Client: The target is a flavin reductase-like, FMN-binding protein from Caballeronia, possibly just one domain of it, and the binder is a 70-residue minibinder.

Target sequence: MTIQEQQFAEAFRSGMRKLVSGVSLITSTDGTQRVGLIATAVNSVSVAPPTLLICVNQQASAHDVIRNSGIAAINILRSADREIADSFSDSSRRDERFMKGDWRTLATRAPILETSLVAFDCKVARSLEHHSHTIFLLEAIDVWTTEKSCEALIYANKEYRAMDLRTTAL

Starting binder: MAFEGAFGNEEEAEQAAQSALEILEELERDPGTPPELLRALVRMIQQMYAFYGLDFDEDFLEIIERLSSS

A model of the two together, with the target as the first chain:
């Protein structure tokens, strides 16, 4: 690979980091503790039954809780939830995570963030494990939406940003 | 898809993509796998590669070709 080809590859990688991703907070509980981790983009598998796909590092503190409890919620975040998102992406702030925000439950015990744009309350339908990561298939059995939210939390160019959903009709 | 630490690093992303690719390969060999699951896995792996600007694995490209030709 020439120097010019290496420089182009690096520019391409830098450009790809500018792609916009929605920000989600994945939460669960074993009945004694609540856990969560930040995720970009959640992939839909099917509508009937409504099934979503996530990939979780097996070393993440939330992994064993999701696997063993069989429940998880997927909280699609607003820009106003940015400080909560920061606490979940920083392991030194683990003790703060559920102290901020208003939390509830729906059909499962999985924590639902009330300010979410939408939250999917899920049961684990299937776990697909490989040495370092597990792919969970999550069947959504309930849904939470807020009427107050008009601004999504997004991630692009290594930064959190906000996207006004009311003005996206083009 | 879940990432760690300012949305992770290239090495973690490569490990996640490789794990997902191996899972995809196993599921492709299982005739009971719903096609929509295979397509969702392909999309997730593409997002992992795109998010970090990783080069597509040749085995992954072969799977895409097989799925698009059926």
């Amino acid at each position: 690979m020439t120097i010019q080809e290496q420089q182009f590859a690096e520019a391409f990688r830098s450009g790809m980091r500018k792609l916009v991703s929605g920000v989600s907070l994945i939460t669960s509980t074993d009945g004694t503790q609540r856990v969560g981790l930040i995720a970009t983009a959640v992939n839909s598998v099917s509508v009937a039954p409504p099934t979503l796909l996530i990939c979780v590092n097996q070393q993440a503190s939330a992994h064993d809780v999701i696997r063993n409890s069989g429940i998880a919620a997927i909280n699609i975040l607003r820009s106003a939830d940015r400080e909560i998102a920061d606490s979940f992406s920083d392991s030194s702030r683990r003790d703060e995570r559920f102290m901020k925000g208003d939390w509830r439950t729906l059909a499962t015990r999985a924590p639902i963030l009330e300010t979410s744009l939408v939250a999917f309350d899920c049961k684990v339908a299937r776990s697909l494990e490989h040495h370092s990561h597990t792919i969970f298939l999550l069947e959504a059995i309930d849904v939470w939406t807020t009427e107050k939210s008009c601004e999504a939390l997004i991630y692009a160019n290594k930064e959190y940003r906000a996207m006004d959903l009311r003005t996206t009709a083009l | 898809m879940a990432f760690e630490g300012a949305f992770g690093n290239e090495e973690e992303a490569e490990q996640a993509a490789q794990s997902a690719l191996e899972i995809l390969e196993e599921l492709e060999r299982d005739p009971g796998t719903p096609p929509e699951l295979l397509r969702a896995l392909v999309r997730m792996i593409q997002q992992m590669y795109a998010f970090y600007g990783l080069d597509f694995d040749e085995d992954f490209l072969e799977i895409i070709e097989r799925l698009s030709s059926s």

What is the site like?

Consultant: It is mostly strands and loops, flanked by helices. The binder lays a short opening strand and two helices against it. All structures and outcomes here are computed predictions, not measurements.

Client: Each mutant edits the best design so far, initially the starting binder. What about F3→M in the strand, I23→F in the first helix and Y52→E in the second?

Consultant: The modelled interaction gets much weaker. M3 keeps its backbone hydrogen bond to target I38. F23 adds target E129 to its neighbours L128, H130 and I135, while E52 only grazes target R17. The larger ring may crowd its patch, but no edit is isolated.

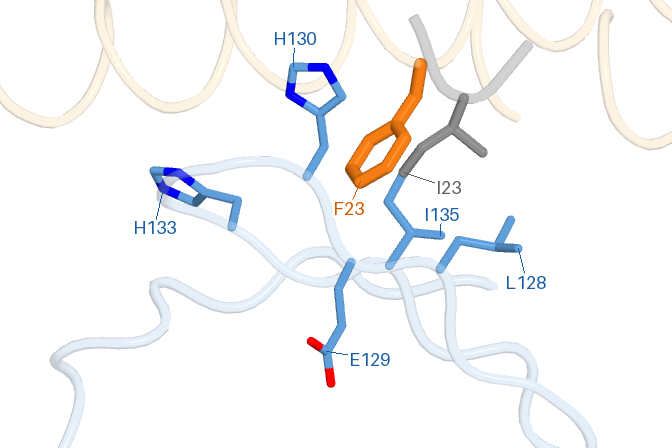
I23→F near target L128, H130 and I135, with the old side chain gray, the new one orange and target residues blue. These views use one predicted model apiece and draw its polar contacts as dashes; the discussion ignores those that don't recur across predictions.

Client: And F51→L, in the second helix?

Consultant: The modelled interaction hardly changes, so the edit is left behind. Leucine loses the ring's contact with target T40 but still meets Y155, suggesting that a smaller hydrophobic side chain suffices.

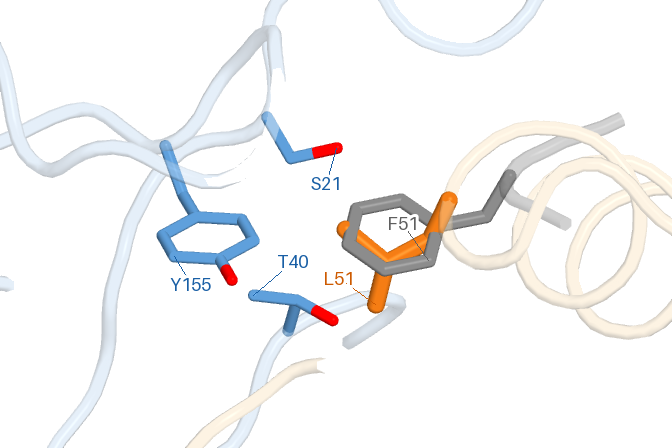
F51→L beside target S21, T40 and Y155.

Client: What do A2→W in the strand and A40→V in the second helix do?

Consultant: They greatly weaken the modelled interaction. W2 lies against target C55, V56 and N57, but loses alanine's L37 contact and backbone bond to C55. V40 adds target N43 and L53 to V45. Backbone bonds to target I38 and T40 also vanish, so the added bulk may pry the strand loose.

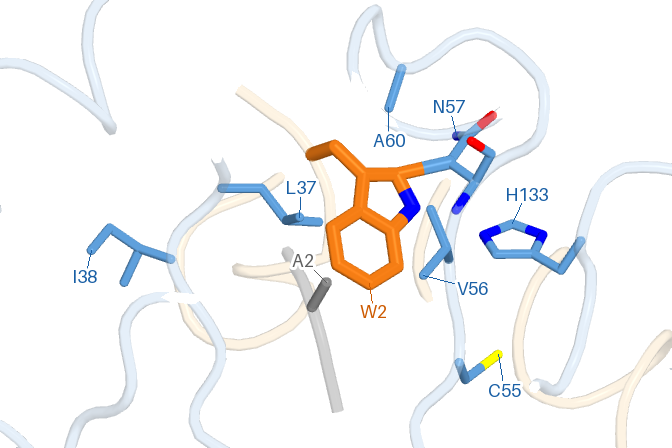
A2→W near target L37, C55 and N57, with the old binder laid onto the new pose.

Client: How about A16→F and L27→D in the first helix, with L41→K in the second?

Consultant: The modelled interaction becomes far weaker, and the binder cannot be placed reliably. Originally A16 rests against target H133, L27 skims R126 and L128, and L41 meets L53 and I135. A charge on that last, greasy patch is one plausible cause.

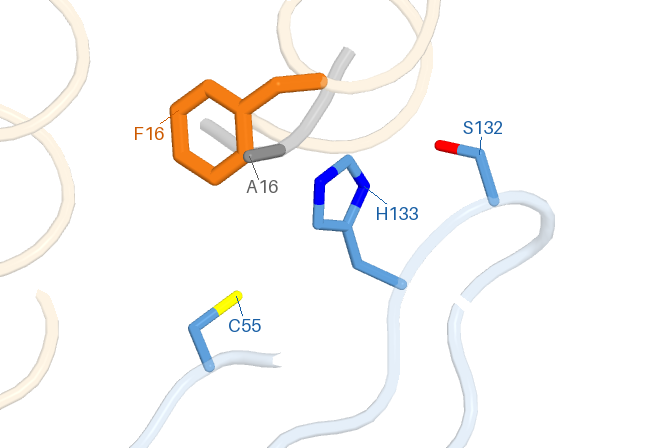
A16→F with target C55, S132 and H133.

Client: What happens with G53→E, in the loop after the second helix?

Consultant: The modelled interaction stays about level. Glycine only brushes target R13, whereas glutamate reaches R17 and forms a salt bridge with K158. Such surface charge pairs compete with water, which may explain the lack of gain.

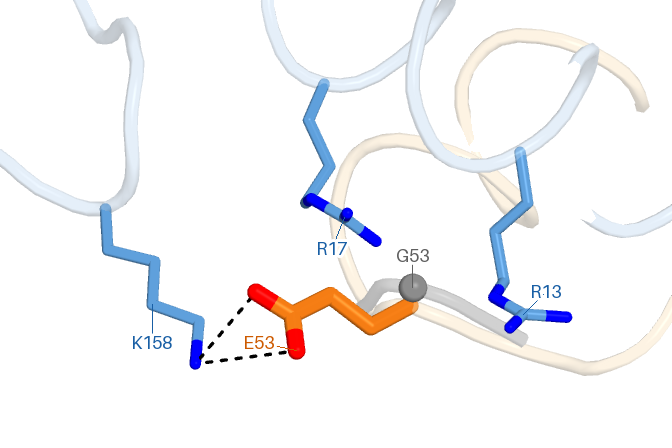
G53→E near target R13, R17 and K158, with the old binder laid onto the new pose.

Client: Take E4→V just after the strand, E22→R in the first helix and M44→R in the second.

Consultant: That mutant's modelled interaction is much weaker. V4 leaves the fringe of target L37 and A60 for Y155, and R22 touches target H130 without glutamate's hydrogen bond. R44 hydrogen-bonds to the backbone of target A41, but abandons methionine's contacts with C55 and I135. That hydrophobic surface probably suits a charge poorly.

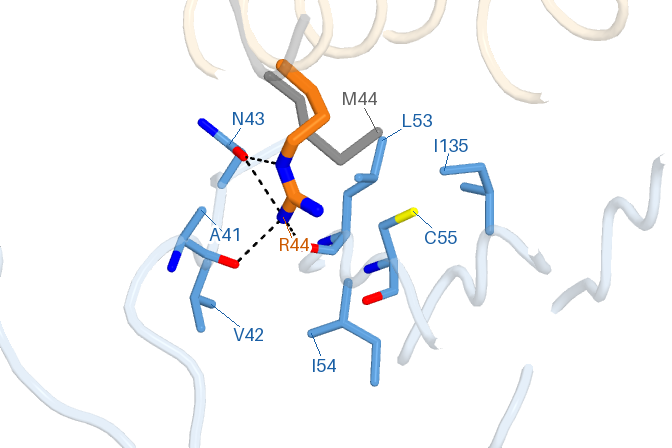
M44→R among target A41, N43, L53, C55 and I135.

Client: And E4→H with E12→S, in the first helix?

Consultant: Together they weaken the modelled interaction. H4 moves to target Y160, and the short serine loses glutamate's hydrogen bond to target N57. The binder shifts, and its M1 loses backbone bonds to target T40 and A41. Either edit could be responsible.

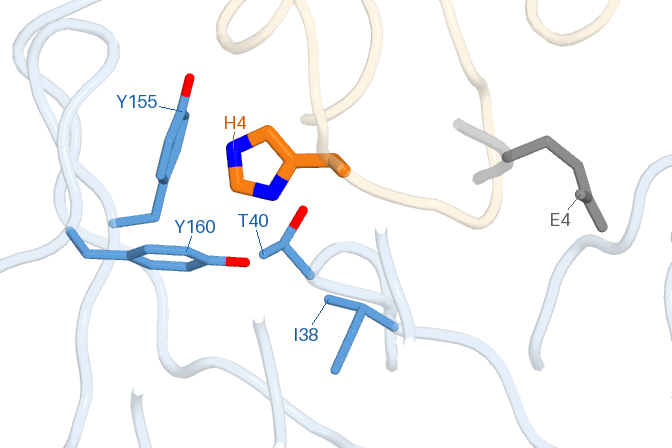
E4→H near target Y155 and Y160, with the old binder laid onto the new pose.

Client: What about G53→D?

Consultant: There is no real change in the modelled interaction. Aspartate forms a salt bridge with target R17 that glycine cannot, but like glutamate it complements this basic edge without a net benefit.

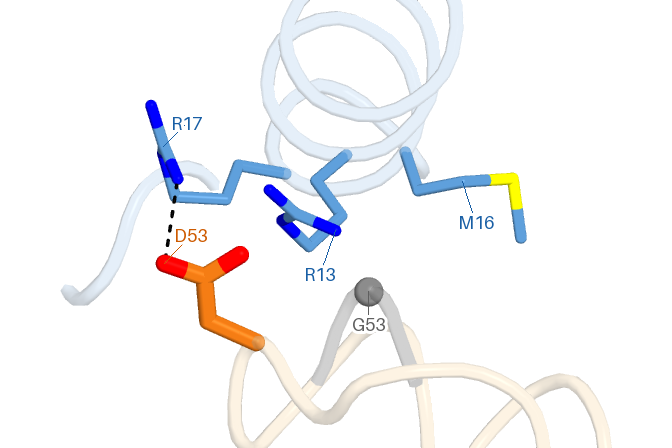
G53→D beside target R13, M16 and R17.

Client: Suppose M44→L comes with D55→M, in the loop after the second helix.

Consultant: Then the modelled interaction gets weaker. L44 keeps target I135 and gains A41 and L53, but loses C55. M55 meets target F12, where aspartate lightly touches R13. Branched leucine may fit less well than flexible methionine, or the lost charge may matter.

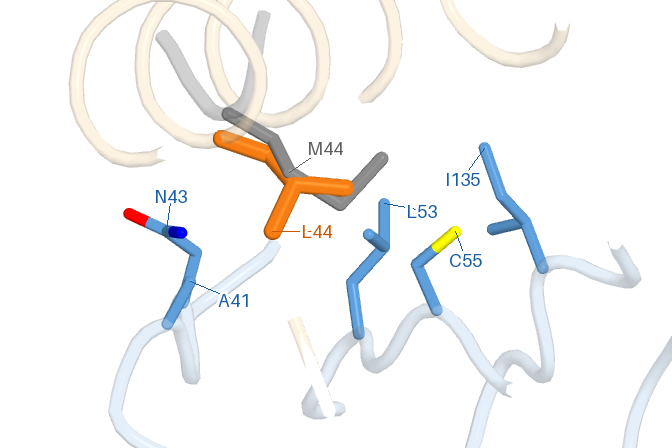
M44→L among target A41, L53, C55 and I135.

Client: How do F3→L, S19→M in the first helix and G53→Y fare?

Consultant: The modelled interaction weakens. L3 loses the backbone bond to target I38, and binder M1 loses its own to T40 and A41. M19 exchanges serine's hydrogen bond to target S132 for contact with H130, H131 and H133, while Y53 leans on target R13. The new contacts seem not to repay the lost bonds.

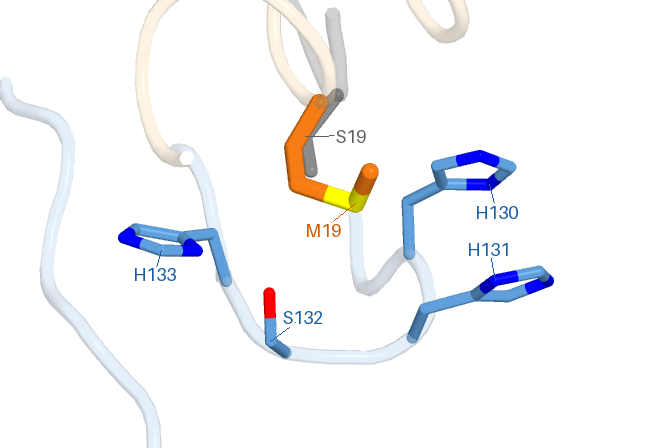
S19→M beside target H130, H131, S132 and H133.

Client: What of F7→V in the loop after the strand, M48→R in the second helix and G53→D?

Consultant: A much weaker modelled interaction results. F7 spans target I38, T40, Y155 and Y160, but valine reaches only Y155, and the binder shifts. R48 puts a charge where methionine meets target C55. D53 pairs with target R17 and K158 and is neutral alone, so suspicion falls on the other two edits.

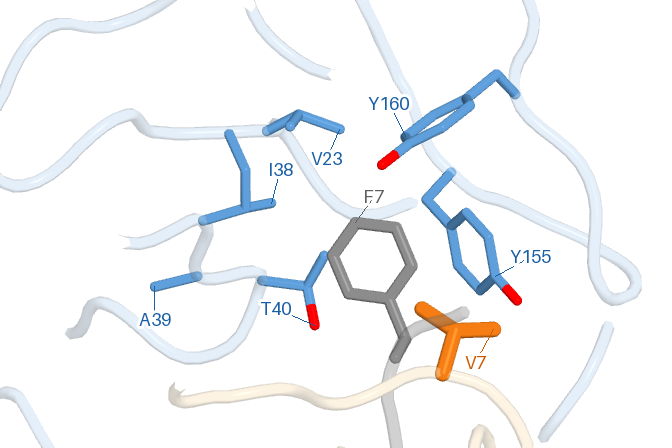
F7→V among target I38, T40, Y155 and Y160.

Client: And E22→R by itself?

Consultant: The modelled interaction gets stronger, making this the best design so far. Arginine still lies against target H130, though without the hydrogen bond, and binder S19 gains contact with H133. Removing a negative charge near target E129 might help, but the contacts alone don't explain the gain.

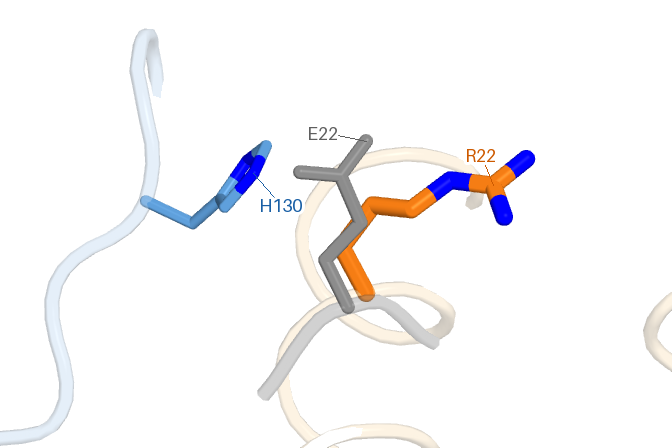
E22→R next to target H130.

Client: On that design, what about E4→D and A6→P in the same loop, with R22→E?

Consultant: These make the modelled interaction weaker. In the design with R22, E4 hydrogen-bonds to target S61 and forms a salt bridge with R94; the shorter aspartate keeps an S61 bond but loses the bridge. Proline, lacking a backbone NH, loses alanine's bond to target S89. E22 regains its H130 bond but undoes a favorable edit.

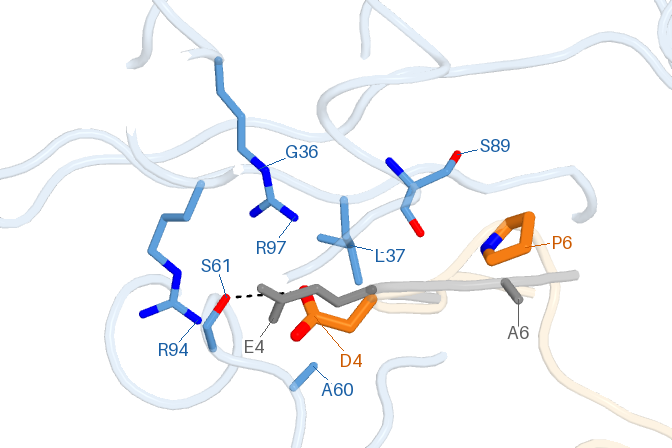
E4→D and A6→P near target S61, S89 and R94.

Client: What do A16→G and R22→W give?

Consultant: Much the same modelled interaction, so neither is kept. Glycine retains little of alanine's contact with target H133, and tryptophan lies against H130 as arginine does. Binder A6 gains target L37, I38 and A39, while F7 loses I38, T40 and Y155, so gains and losses may cancel.

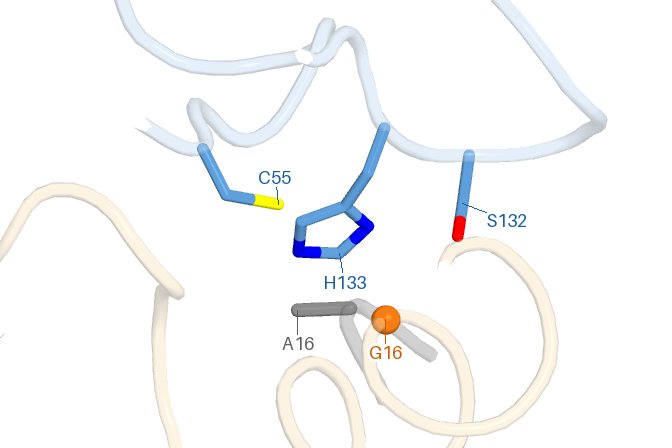
A16→G with target C55, S132 and H133.

Client: How about E12→A with L37→A, in the second helix?

Consultant: The modelled interaction turns far weaker. A12 cannot make glutamate's hydrogen bond to target N57. Binder L37 covers target V45 and L137, whereas alanine only skims V45 and L53. A polar anchor and a hydrophobic one go together, so their costs can't be separated.

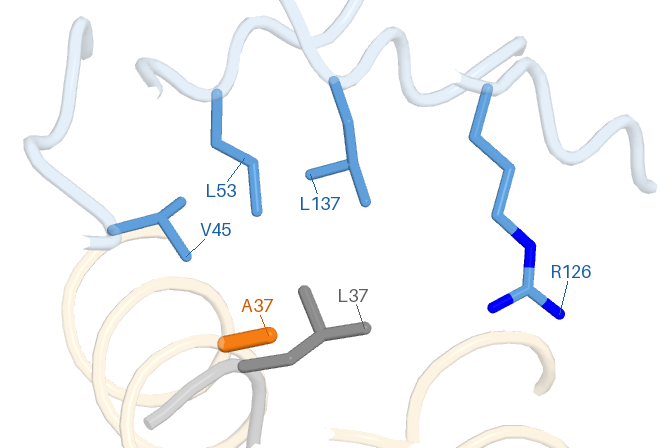
L37→A facing target V45, L53 and L137.

Client: And F51→L, now with R22 present?

Consultant: Again the modelled interaction is essentially unchanged, and the edit is not kept. Leucine holds target Y155 and gives up T40, so the ring still appears dispensable.

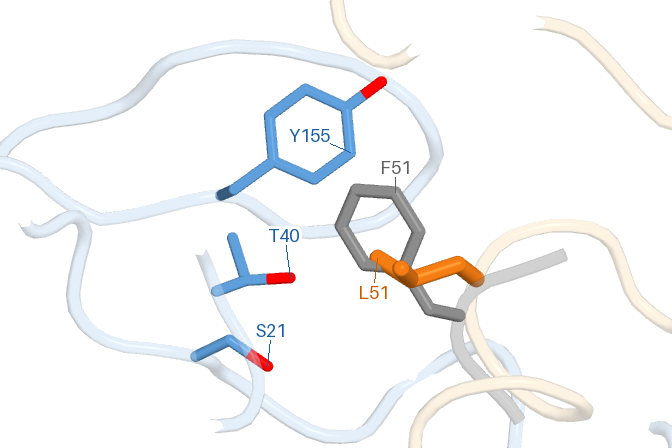
F51→L near target S21, T40 and Y155.

Client: What if F51→L joins L41→I and E26→R, in the first helix?

Consultant: The modelled interaction strengthens, and all three edits carry forward. E26 has no lasting contact, but arginine hydrogen-bonds to the backbone of target E129. I41 keeps target I135 while releasing L53, L51 keeps Y155, and binder L27 settles against target L128. Since F51→L alone is neutral, the other edits probably contribute, though neither is isolated.

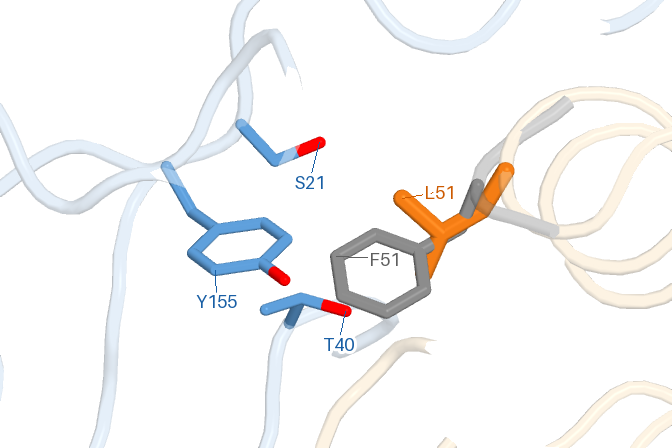
F51→L with target S21, T40 and Y155.

Client: From there, what about F7→L with F56→P, in the loop after the second helix?

Consultant: The modelled interaction gets stronger, and both edits stay. L7 keeps the ring's contacts with target I38, T40, Y155 and Y160 and adds V23. P56 grazes target R13, where phenylalanine has no stable partner. Binder Y52 now hydrogen-bonds to target T40 and touches Y155, though binder E4 loses a bond to S61. Leucine may fit the pocket better, or proline may stiffen its loop.

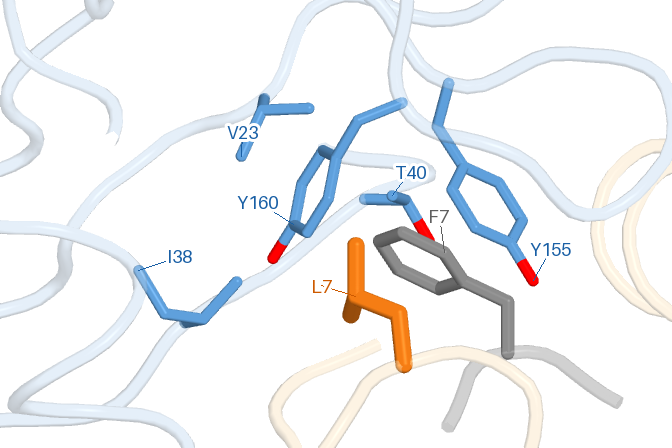
F7→L among target V23, I38, T40, Y155 and Y160.

Client: Which design is best overall?

Consultant: That one, carrying F7→L, E22→R, E26→R, L41→I, F51→L and F56→P. Its modelled interaction is much stronger than the starting binder's, and its interface is confidently predicted.

Final binder: MAFEGALGNEEEAEQAAQSALRILERLERDPGTPPELLRAIVRMIQQMYALYGLDPDEDFLEIIERLSSS

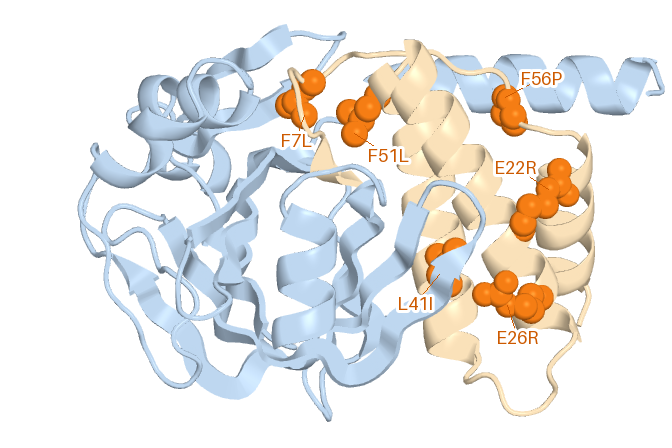
The final complex, with the target pale blue, the binder pale orange and side chains that differ from the start as orange spheres.

Client: So what does this target want from a binder?

Consultant: The predictions favor an opening strand whose backbone bonds to target T40, C55 and I38, with a small residue at binder position 2. They favor leucine at 7, in the pocket by target Y155 and Y160, and hydrophobic L37, I41, M44 and M48 over target V45, L137, I135, L53 and C55. Binder I23 covers target L128 and I135, and position 51 takes leucine or phenylalanine.

Around that core, they favor binder E4 reaching target R94, E12 bonding to N57, S19 bonding to S132, and arginines at 22 and 26 near target H130 and E129. An acid at binder position 53 adds nothing evident.

They disfavor mutants that put charge at binder positions 41, 44 or 48, add bulk at 2, or shrink 7 to valine or 37 to alanine. Those edits all come in combinations, so each warning is an inference.